Designing a nanobody against ribose-phosphate pyrophosphokinase

The target is ribose-phosphate pyrophosphokinase from Geminicoccus.

Target sequence: MKRDWPEPRPERTVIDPERLERILVQAAREGRPVSYRQVLDMFGQRLGSGTVGHLCRVLGVVDRARAEHGLPELACLVVRASDGQPGAGYFAAGDPQDPDARAALVARRQEQAFAWAGSL

Starting nanobody, numbered sequentially along its chain: EVQLVESGGGVVQPGGSLRLSCAASGFAIQFFDLYWYRQAAGIERELIASISWLGKTKYVDSVKGRFTISRDNSENTMYLQMNSLRAEDTGLYYCAAREGNTSDGDPEYWGQGTLVTVSS

The two are predicted to dock like this:
């Protein structure tokens, strides 16, 4: 008997970008960030460096598509529960390295997402 | 390092009031469900009040209308206002925390407790 080994189901091994976007749009409408652990738990995944890395890559997919339509980013809403800041990998080479300047940048980007979500 | 520190316990007469505080460090309480437990001598801890990370409160019947749980995310502190105290409210009061909207319900972090004695 021949056996085909199916691909893993998306909801078990892959973070669905459309569902991730809907979750973060709702957080933006509520005017609040979410933690990495909270988001990963919604996808049945445990907090860890590998799962955070995967989440960050999918956030990149979501935000690239949003930028093509002139929409504010949503990745700035996903932060560490310990200090309320995104992980270091969120920041691009041209972004500030000073922690206070980073926090101010994140707050400004979050406000843009909140203002956009409030107009929906 | 995560730490929860209760304060505000003491000796009061029946009918009196106390306000307990639970100061958190090492995490941002805005992402956490928060709990007050009570332990009378010789009895297991009992959950008496909770406040979710979204602000939904719950109380056991024996304290409803007398106790009010609240949170101040900017001060990283939770409170329990206890009014109309009775001798049966005597016990060690613990705060506890668990990151909200996660898969298991047991608290992850615990304080050391603050003693409340209601004597007549």
């Amino acid at each position: 008997m021949k056996r085909d080994w199916p691909e893993p189901r998306p909801e078990r091994t892959v973070i669905d970008p459309e569902r991730l976007e809907r979750i973060l749009v709702q957080a933006a409408r509520e005017g609040r960030p979410v933690s990495y652990r909270q988001v990963l738990d919604m996808f049945g995944q445990r907090l860890g460096s590998g799962t955070v890395g995967h989440l960050c890559r999918v956030l990149g997919v979501v935000d690239r598509a949003r930028a093509e339509h002139g929409l504010p980013e949503l990745a700035c809403l996903v932060v560490r529960a310990s200090d309320g800041q995104p992980g270091a990998g969120y920041f691009a080479a041209g972004d500030p390295q000073d922690p206070d300047a980073r926090a101010a940048l994140v707050a400004r980007r979050q406000e843009q997402a909140f203002a956009w979500a409030g107009s929906l | 390092e995560v730490q929860l520190v209760e304060s505000g316990g003491g000796v009061v007469q029946p009918g009196g009031s106390l306000r307990l505080s639970c100061a958190a460090s090492g995490f941002a309480i805005q992402f956490f469900d928060l709990y007050w437990y009570r332990q009378a001598a010789g009895i297991e801890r009992e959950l008496i009040a909770s406040i979710s990370w979204l602000g939904k409160t719950k109380y056991v019947d024996s304290v409803k209308g007398r106790f009010t749980i609240s949170r101040d995310n900017s001060e990283n502190t939770m409170y329990l206002q206890m009014n109309s105290l009775r001798a049966e409210d005597t016990g060690l009061y613990y705060c506890a925390a668990r990151e909200g909207n996660t898969s298991d319900g047991d608290p992850e972090y615990w304080g050391q407790g603050t003693l409340v004695t209601v004597s007549s």

All structures and outcomes described here are computed predictions, and none comes from an experiment.

What happens with E to Y at position 99, in the binder's CDR3 loop? The starting design, our first reference, has no reliable placement on the target, so E99 has no contacts to assign. Predicted binding is reduced. The variant cannot be placed reliably either, which leaves the cause unexplained.

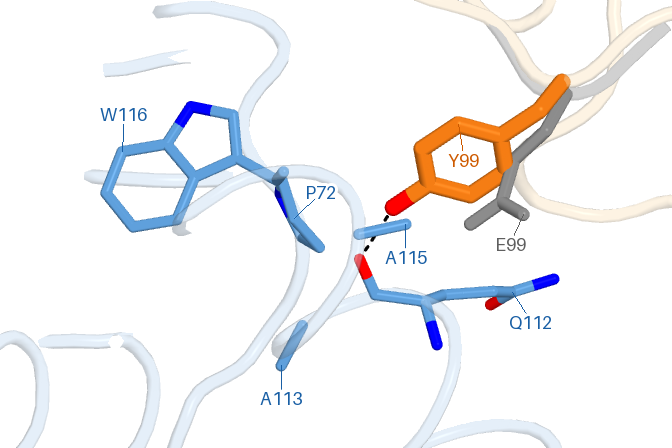
E to Y at position 99, with the old binder laid onto the new pose, shows the old side chain in gray, the new one in orange and target P72, Q112 and W116 in blue. Only one of the repeated predictions is pictured each time, with dashes for its possible hydrogen bonds; a bond that most other predictions lack is treated as absent in the text.

What about L to K at position 54, in CDR2, where the leucine likewise has no defined partner? This variant is expected to be a much stronger binder and becomes the reference. K54 forms a salt bridge with target E30 and rests against target R32. The charge pair probably helps fix the nanobody in one orientation.

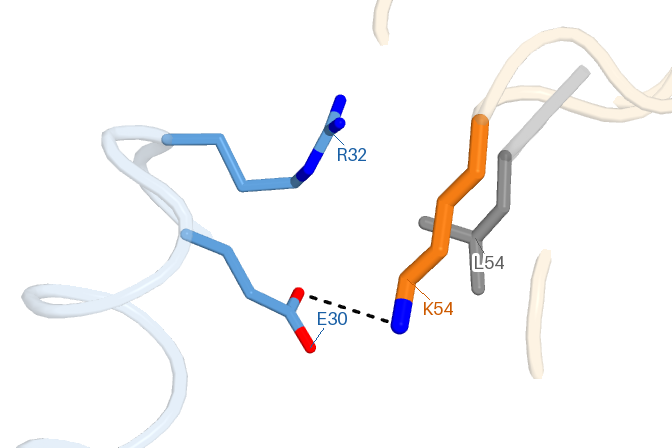
L to K at position 54 is shown with target E30 and R32.

How does the binder respond to F to Q at position 31, in CDR1, together with W to D at position 53? F31 nestles among target P33, V34, S35, V79, A81 and G84 and has a backbone hydrogen bond to target Q38, while W53 lies against target R32 and Q38. Predicted binding is greatly reduced, and no dependable pose remains. Polar side chains probably cannot replace the aromatic packing, though the two effects are not separated.

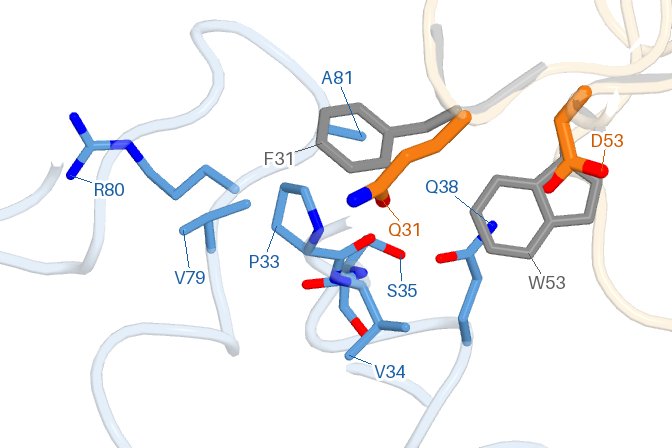
F to Q at position 31 and W to D at position 53 are laid onto the earlier pose, near target P33, V34, Q38 and V79.

What follows from G to H at position 100 with T to N at position 102? G100 makes a backbone hydrogen bond to target Q38, and T102 leans on target R37. A much weaker binder is expected, with no settled placement. Histidine may crowd a spot suited to glycine, but either substitution could be responsible.

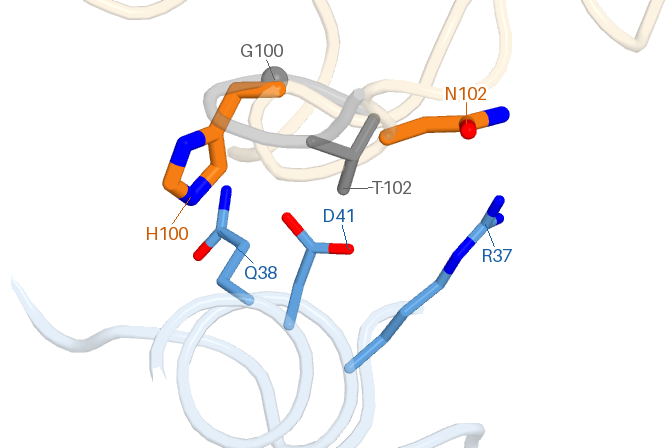
G to H at position 100 and T to N at position 102 are laid onto the earlier pose, beside target R37, Q38 and D41.

What does K to W at position 54 do, given that the lysine pairs with target E30 and touches R32? Predicted binding is sharply reduced, and the pose becomes uncertain. Tryptophan offers more surface but no positive charge, so losing the salt bridge is a likely cause.

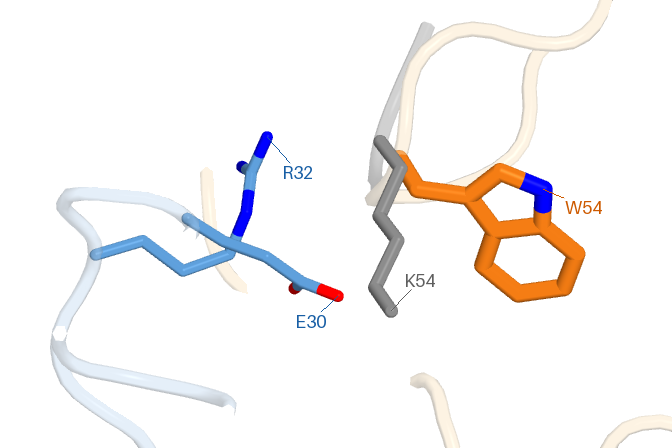
K to W at position 54 is laid onto the earlier pose, beside target E30 and R32.

How much do F to M at position 32 and S to N at position 103 matter together? The binder's F32 only grazes target A81, as S103 does target D41. The variant is expected to be a much weaker binder. Neither new residue keeps a consistent contact, but such small losses hardly explain so large a change.

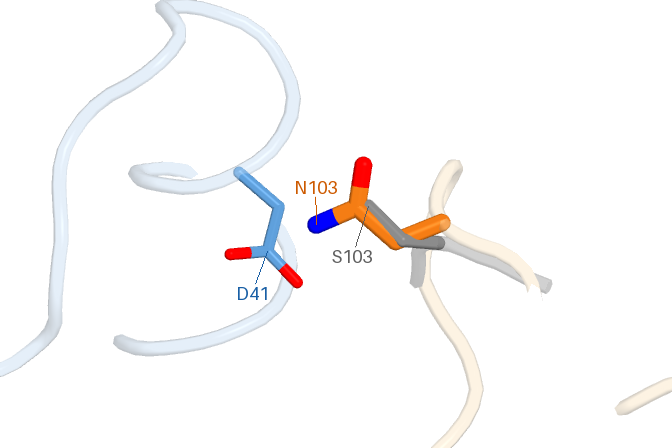
S to N at position 103 is shown with target D41.

What comes of N to I at position 101, where asparagine just brushes target Q38, D41 and M42? Predicted binding is greatly improved, and I101 joins K54 in the reference. Isoleucine packs against target R37, Q38 and D41, probably covering the carbon-rich stems of these polar helix residues. The binder's T102 also gains hydrogen bonds to target D41, one through the backbone, and its F31 gains packing against target Q38.

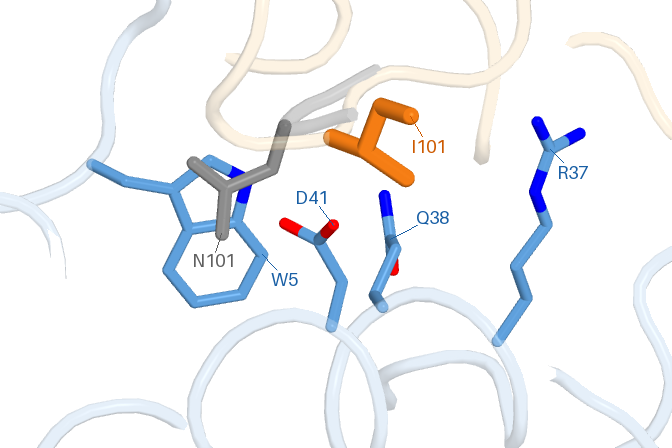
N to I at position 101 is shown with target R37, Q38 and D41, the old binder laid onto the new pose.

What if Y to D at position 35 accompanies K to R at position 54? The binder's Y35 has no lasting target contact, while K54 bridges to target E30 and lies against the similarly charged R32. Predicted binding is heavily reduced, and the nanobody has no clear placement. Arginine keeps the charge but may fit differently, or aspartate may disturb the nanobody's own structure.

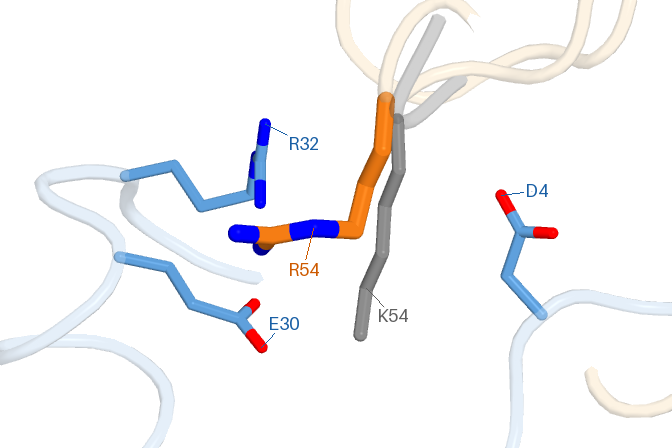
K to R at position 54 is laid onto the earlier pose, near target D4, E30 and R32.

How do W to M at position 53 and I to F at position 101 fare? W53 covers target R32, V34 and Q38, and I101 covers target R37, Q38 and D41. The result is expected to be a much weaker binder, without a trustworthy pose. Both positions stay hydrophobic, which suggests that shape matters for at least one.

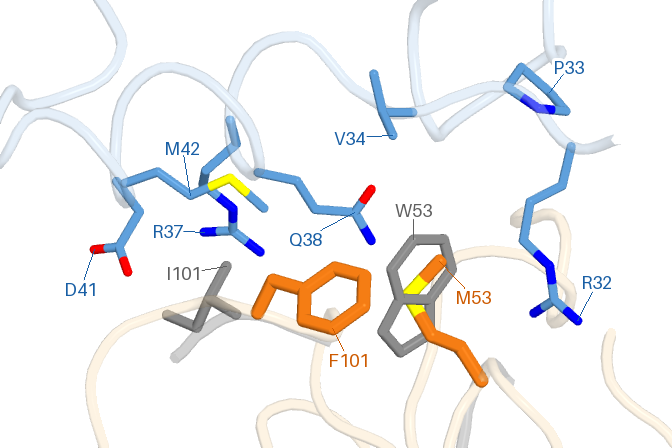
W to M at position 53 and I to F at position 101 appear with target R32, V34, R37, Q38 and D41.

What is the effect of T to P at position 102, where threonine hydrogen-bonds to target D41? Predicted binding is greatly reduced. P102 touches target Q26 instead, suggesting a shifted binding mode. Proline has neither a backbone NH nor a hydroxyl to offer an aspartate, and it may also bend the loop.

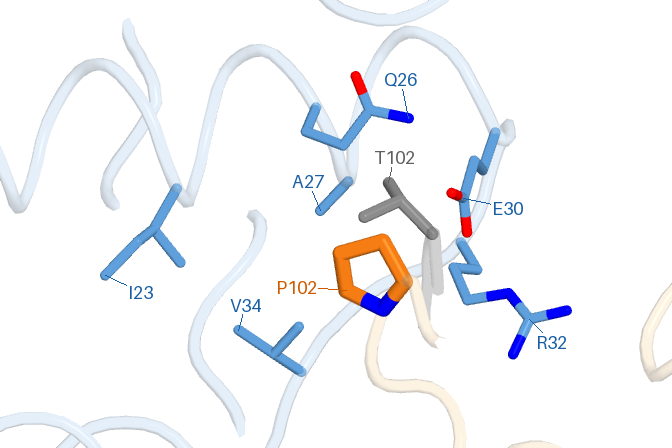
T to P at position 102 is shown near target I23, Q26 and E30, the old binder laid onto the new pose.

What changes with F to H at position 31? The phenylalanine sits between the target loops carrying P33 and V79 and also contacts target Q38. The variant is expected to be a far weaker binder and loses its defined pose. This site seems to prefer a nonpolar ring to a smaller, polar one.

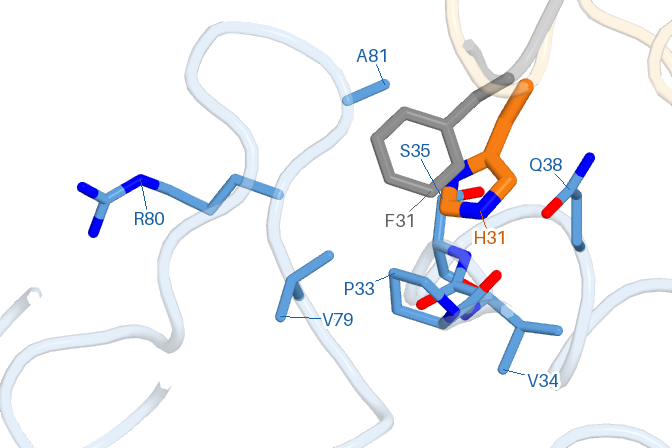
F to H at position 31 is laid onto the earlier pose, among target P33, V34, S35, V79 and A81.

Where does K to H at position 54 lead, replacing the lysine that meets target E30 and R32? Predicted binding is sharply reduced. H54 hydrogen-bonds to target R32, but the salt bridge is gone, and binder F31 loses touch with target G84. Histidine, shorter and mostly neutral, is probably a poor partner for this glutamate.

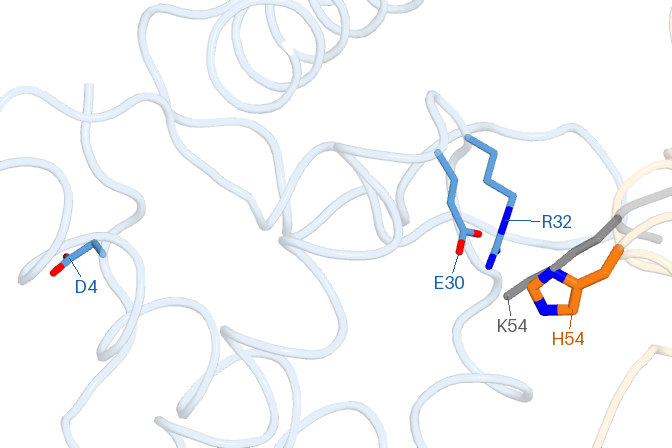
K to H at position 54 appears with target D4, E30 and R32.

What about A to N at position 28, a CDR1 residue whose backbone hydrogen-bonds to the backbone of target A81? A weaker binder is expected. N28 keeps that bond and adds no contact, while binder F31 loses target G84. These small differences give no clear explanation.

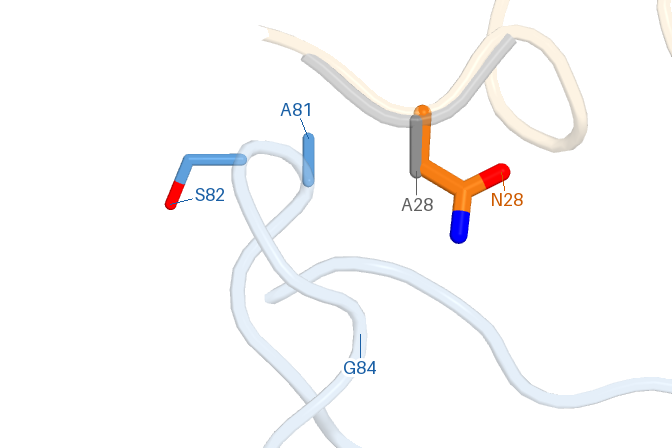
A to N at position 28 appears with target A81, S82 and G84.

How does K to N at position 54 play out, again at the contact with target E30 and R32? Predicted binding is greatly reduced. N54 merely skims target R32, and binder F31 no longer reaches target G84. A short, neutral amide apparently cannot stand in for lysine's reach and charge.

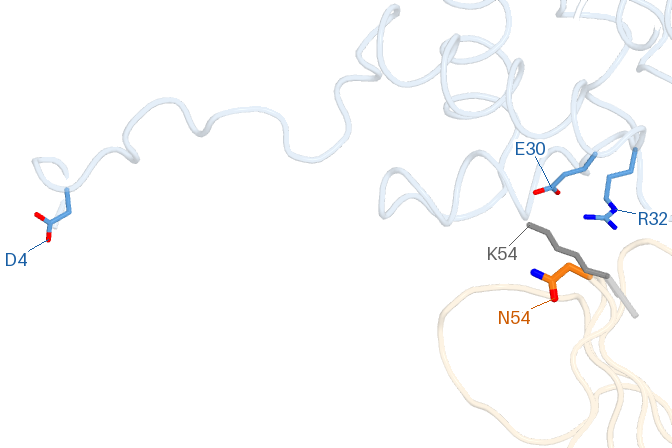
K to N at position 54 is shown with target D4, E30 and R32.

What does T to W at position 102 bring, in place of the threonine bonded to target D41? This is expected to be a much weaker binder, and its placement is unresolved. The large ring may keep CDR3 from lying close to the target helix.

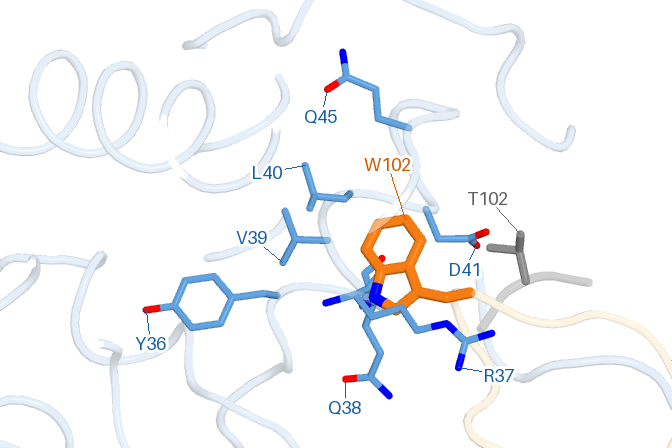
T to W at position 102 is laid onto the earlier pose, near target R37, L40, D41 and Q45.

What happens when A to L at position 28 comes with D to G at position 104? A28 has its backbone bond to target A81, and D104 has no regular partner on the target. Predicted binding is improved, and both substitutions enter the reference. L28 keeps the bond and adds packing against target D83. G104 makes no lasting contact, but binder S103 gains hydrogen bonds to target D41, while T102 retains only its backbone bond there. Added packing, a more flexible CDR3 or less negative charge could each contribute. Binder F31 loses target G84 here too, so that contact seems dispensable.

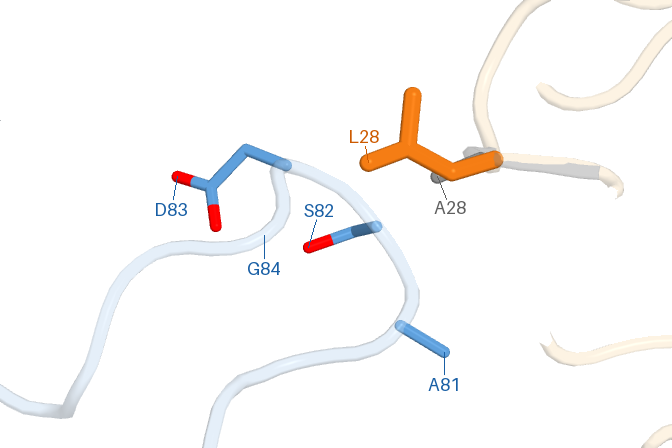
A to L at position 28 is shown with target A81, S82, D83 and G84.

What results from K to G at position 54 with G to D at position 104? K54 engages target E30 and R32, whereas G104 has no persistent contact. The variant is expected to be a weaker binder. G54 only grazes target R32, and binder S103 gives up its bonds to target D41 as T102 regains one. The missing salt bridge is a plausible cause, though the restored aspartate may share in it.

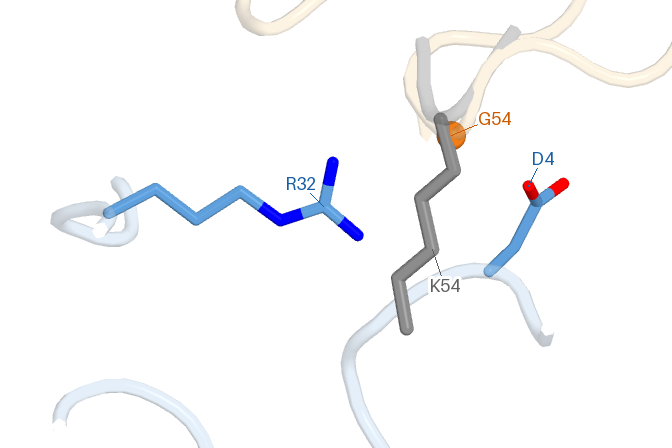
K to G at position 54 appears with target D4 and R32, the old binder laid onto the new pose.

And what of K to L at position 54, which puts the starting residue where lysine meets target E30 and R32? Predicted binding is reduced. Leucine still rests against target R32 but cannot pair with E30, which points to charge as lysine's main contribution. Binder S103 also loses its backbone bond to target D41 while T102 gains a bond, so these contacts can shift without any change at position 104.

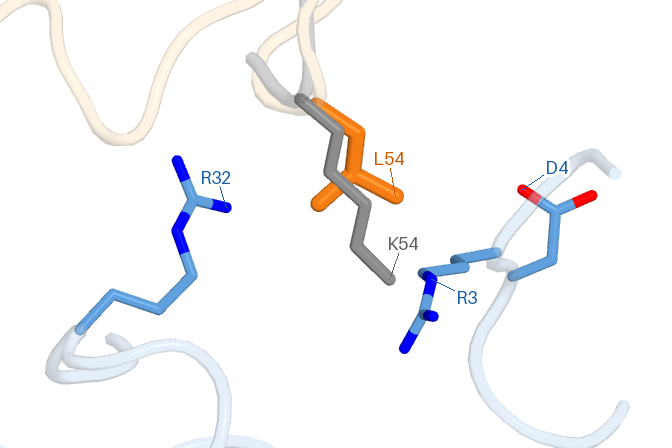
K to L at position 54 appears with target R3, D4 and R32, the old binder laid onto the new pose.

How do G to Y at position 100 and S to R at position 103 work out? G100 has a backbone hydrogen bond to target Q38, and S103 hydrogen-bonds to target D41. Predicted binding is greatly reduced. Y100 keeps its backbone bond, but R103 scarcely reaches target D41 despite the opposite charge. Binder K54 also loses its packing against target R32, as I101 does against target Q38. Bulk at either position may push the loops out of place.

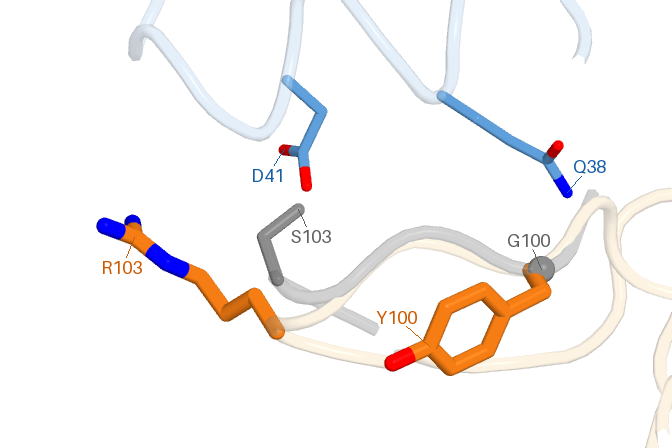
G to Y at position 100 and S to R at position 103 are shown with target Q38 and D41.

The best design overall carries A to L at position 28, L to K at position 54, N to I at position 101 and D to G at position 104. It is expected to be a much stronger binder than the start, and its interface is modelled with confidence.

Final sequence: EVQLVESGGGVVQPGGSLRLSCAASGFLIQFFDLYWYRQAAGIERELIASISWKGKTKYVDSVKGRFTISRDNSENTMYLQMNSLRAEDTGLYYCAAREGITSGGDPEYWGQGTLVTVSS

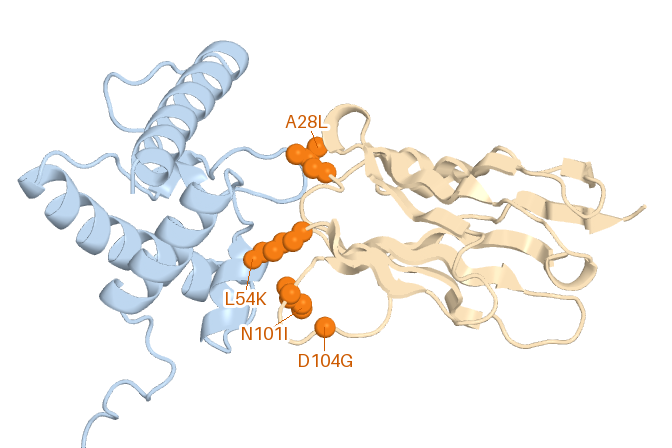
The whole final complex shows the target in pale blue, the binder in pale orange and the side chains that differ from the start as orange spheres.

Against this target, the predictions favor lysine at binder position 54, pairing with target E30, and isoleucine at position 101, lying along the target helix at R37, Q38 and D41. Each brings a large predicted gain as a single substitution. They also favor phenylalanine at position 31, between the target loops around P33 and V79. Binder W53 covers target R32, V34 and Q38 and seems worth keeping, although it is only ever changed alongside another residue.

Around these anchors, the predictions favor small CDR3 residues that hydrogen-bond to the helix: G100 to target Q38, and T102 and S103 to target D41. The binder's acidic E99 and E108 both form salt bridges with target R37 in the final model. Leucine at position 28, beside target A81 and D83, and glycine at position 104 are favored as a pair.

The changes to avoid, on these predictions, are removing the positive charge at position 54, making position 31 polar, and putting proline or tryptophan at position 102. Paired substitutions also argue, less firmly, against larger side chains at positions 100 and 103.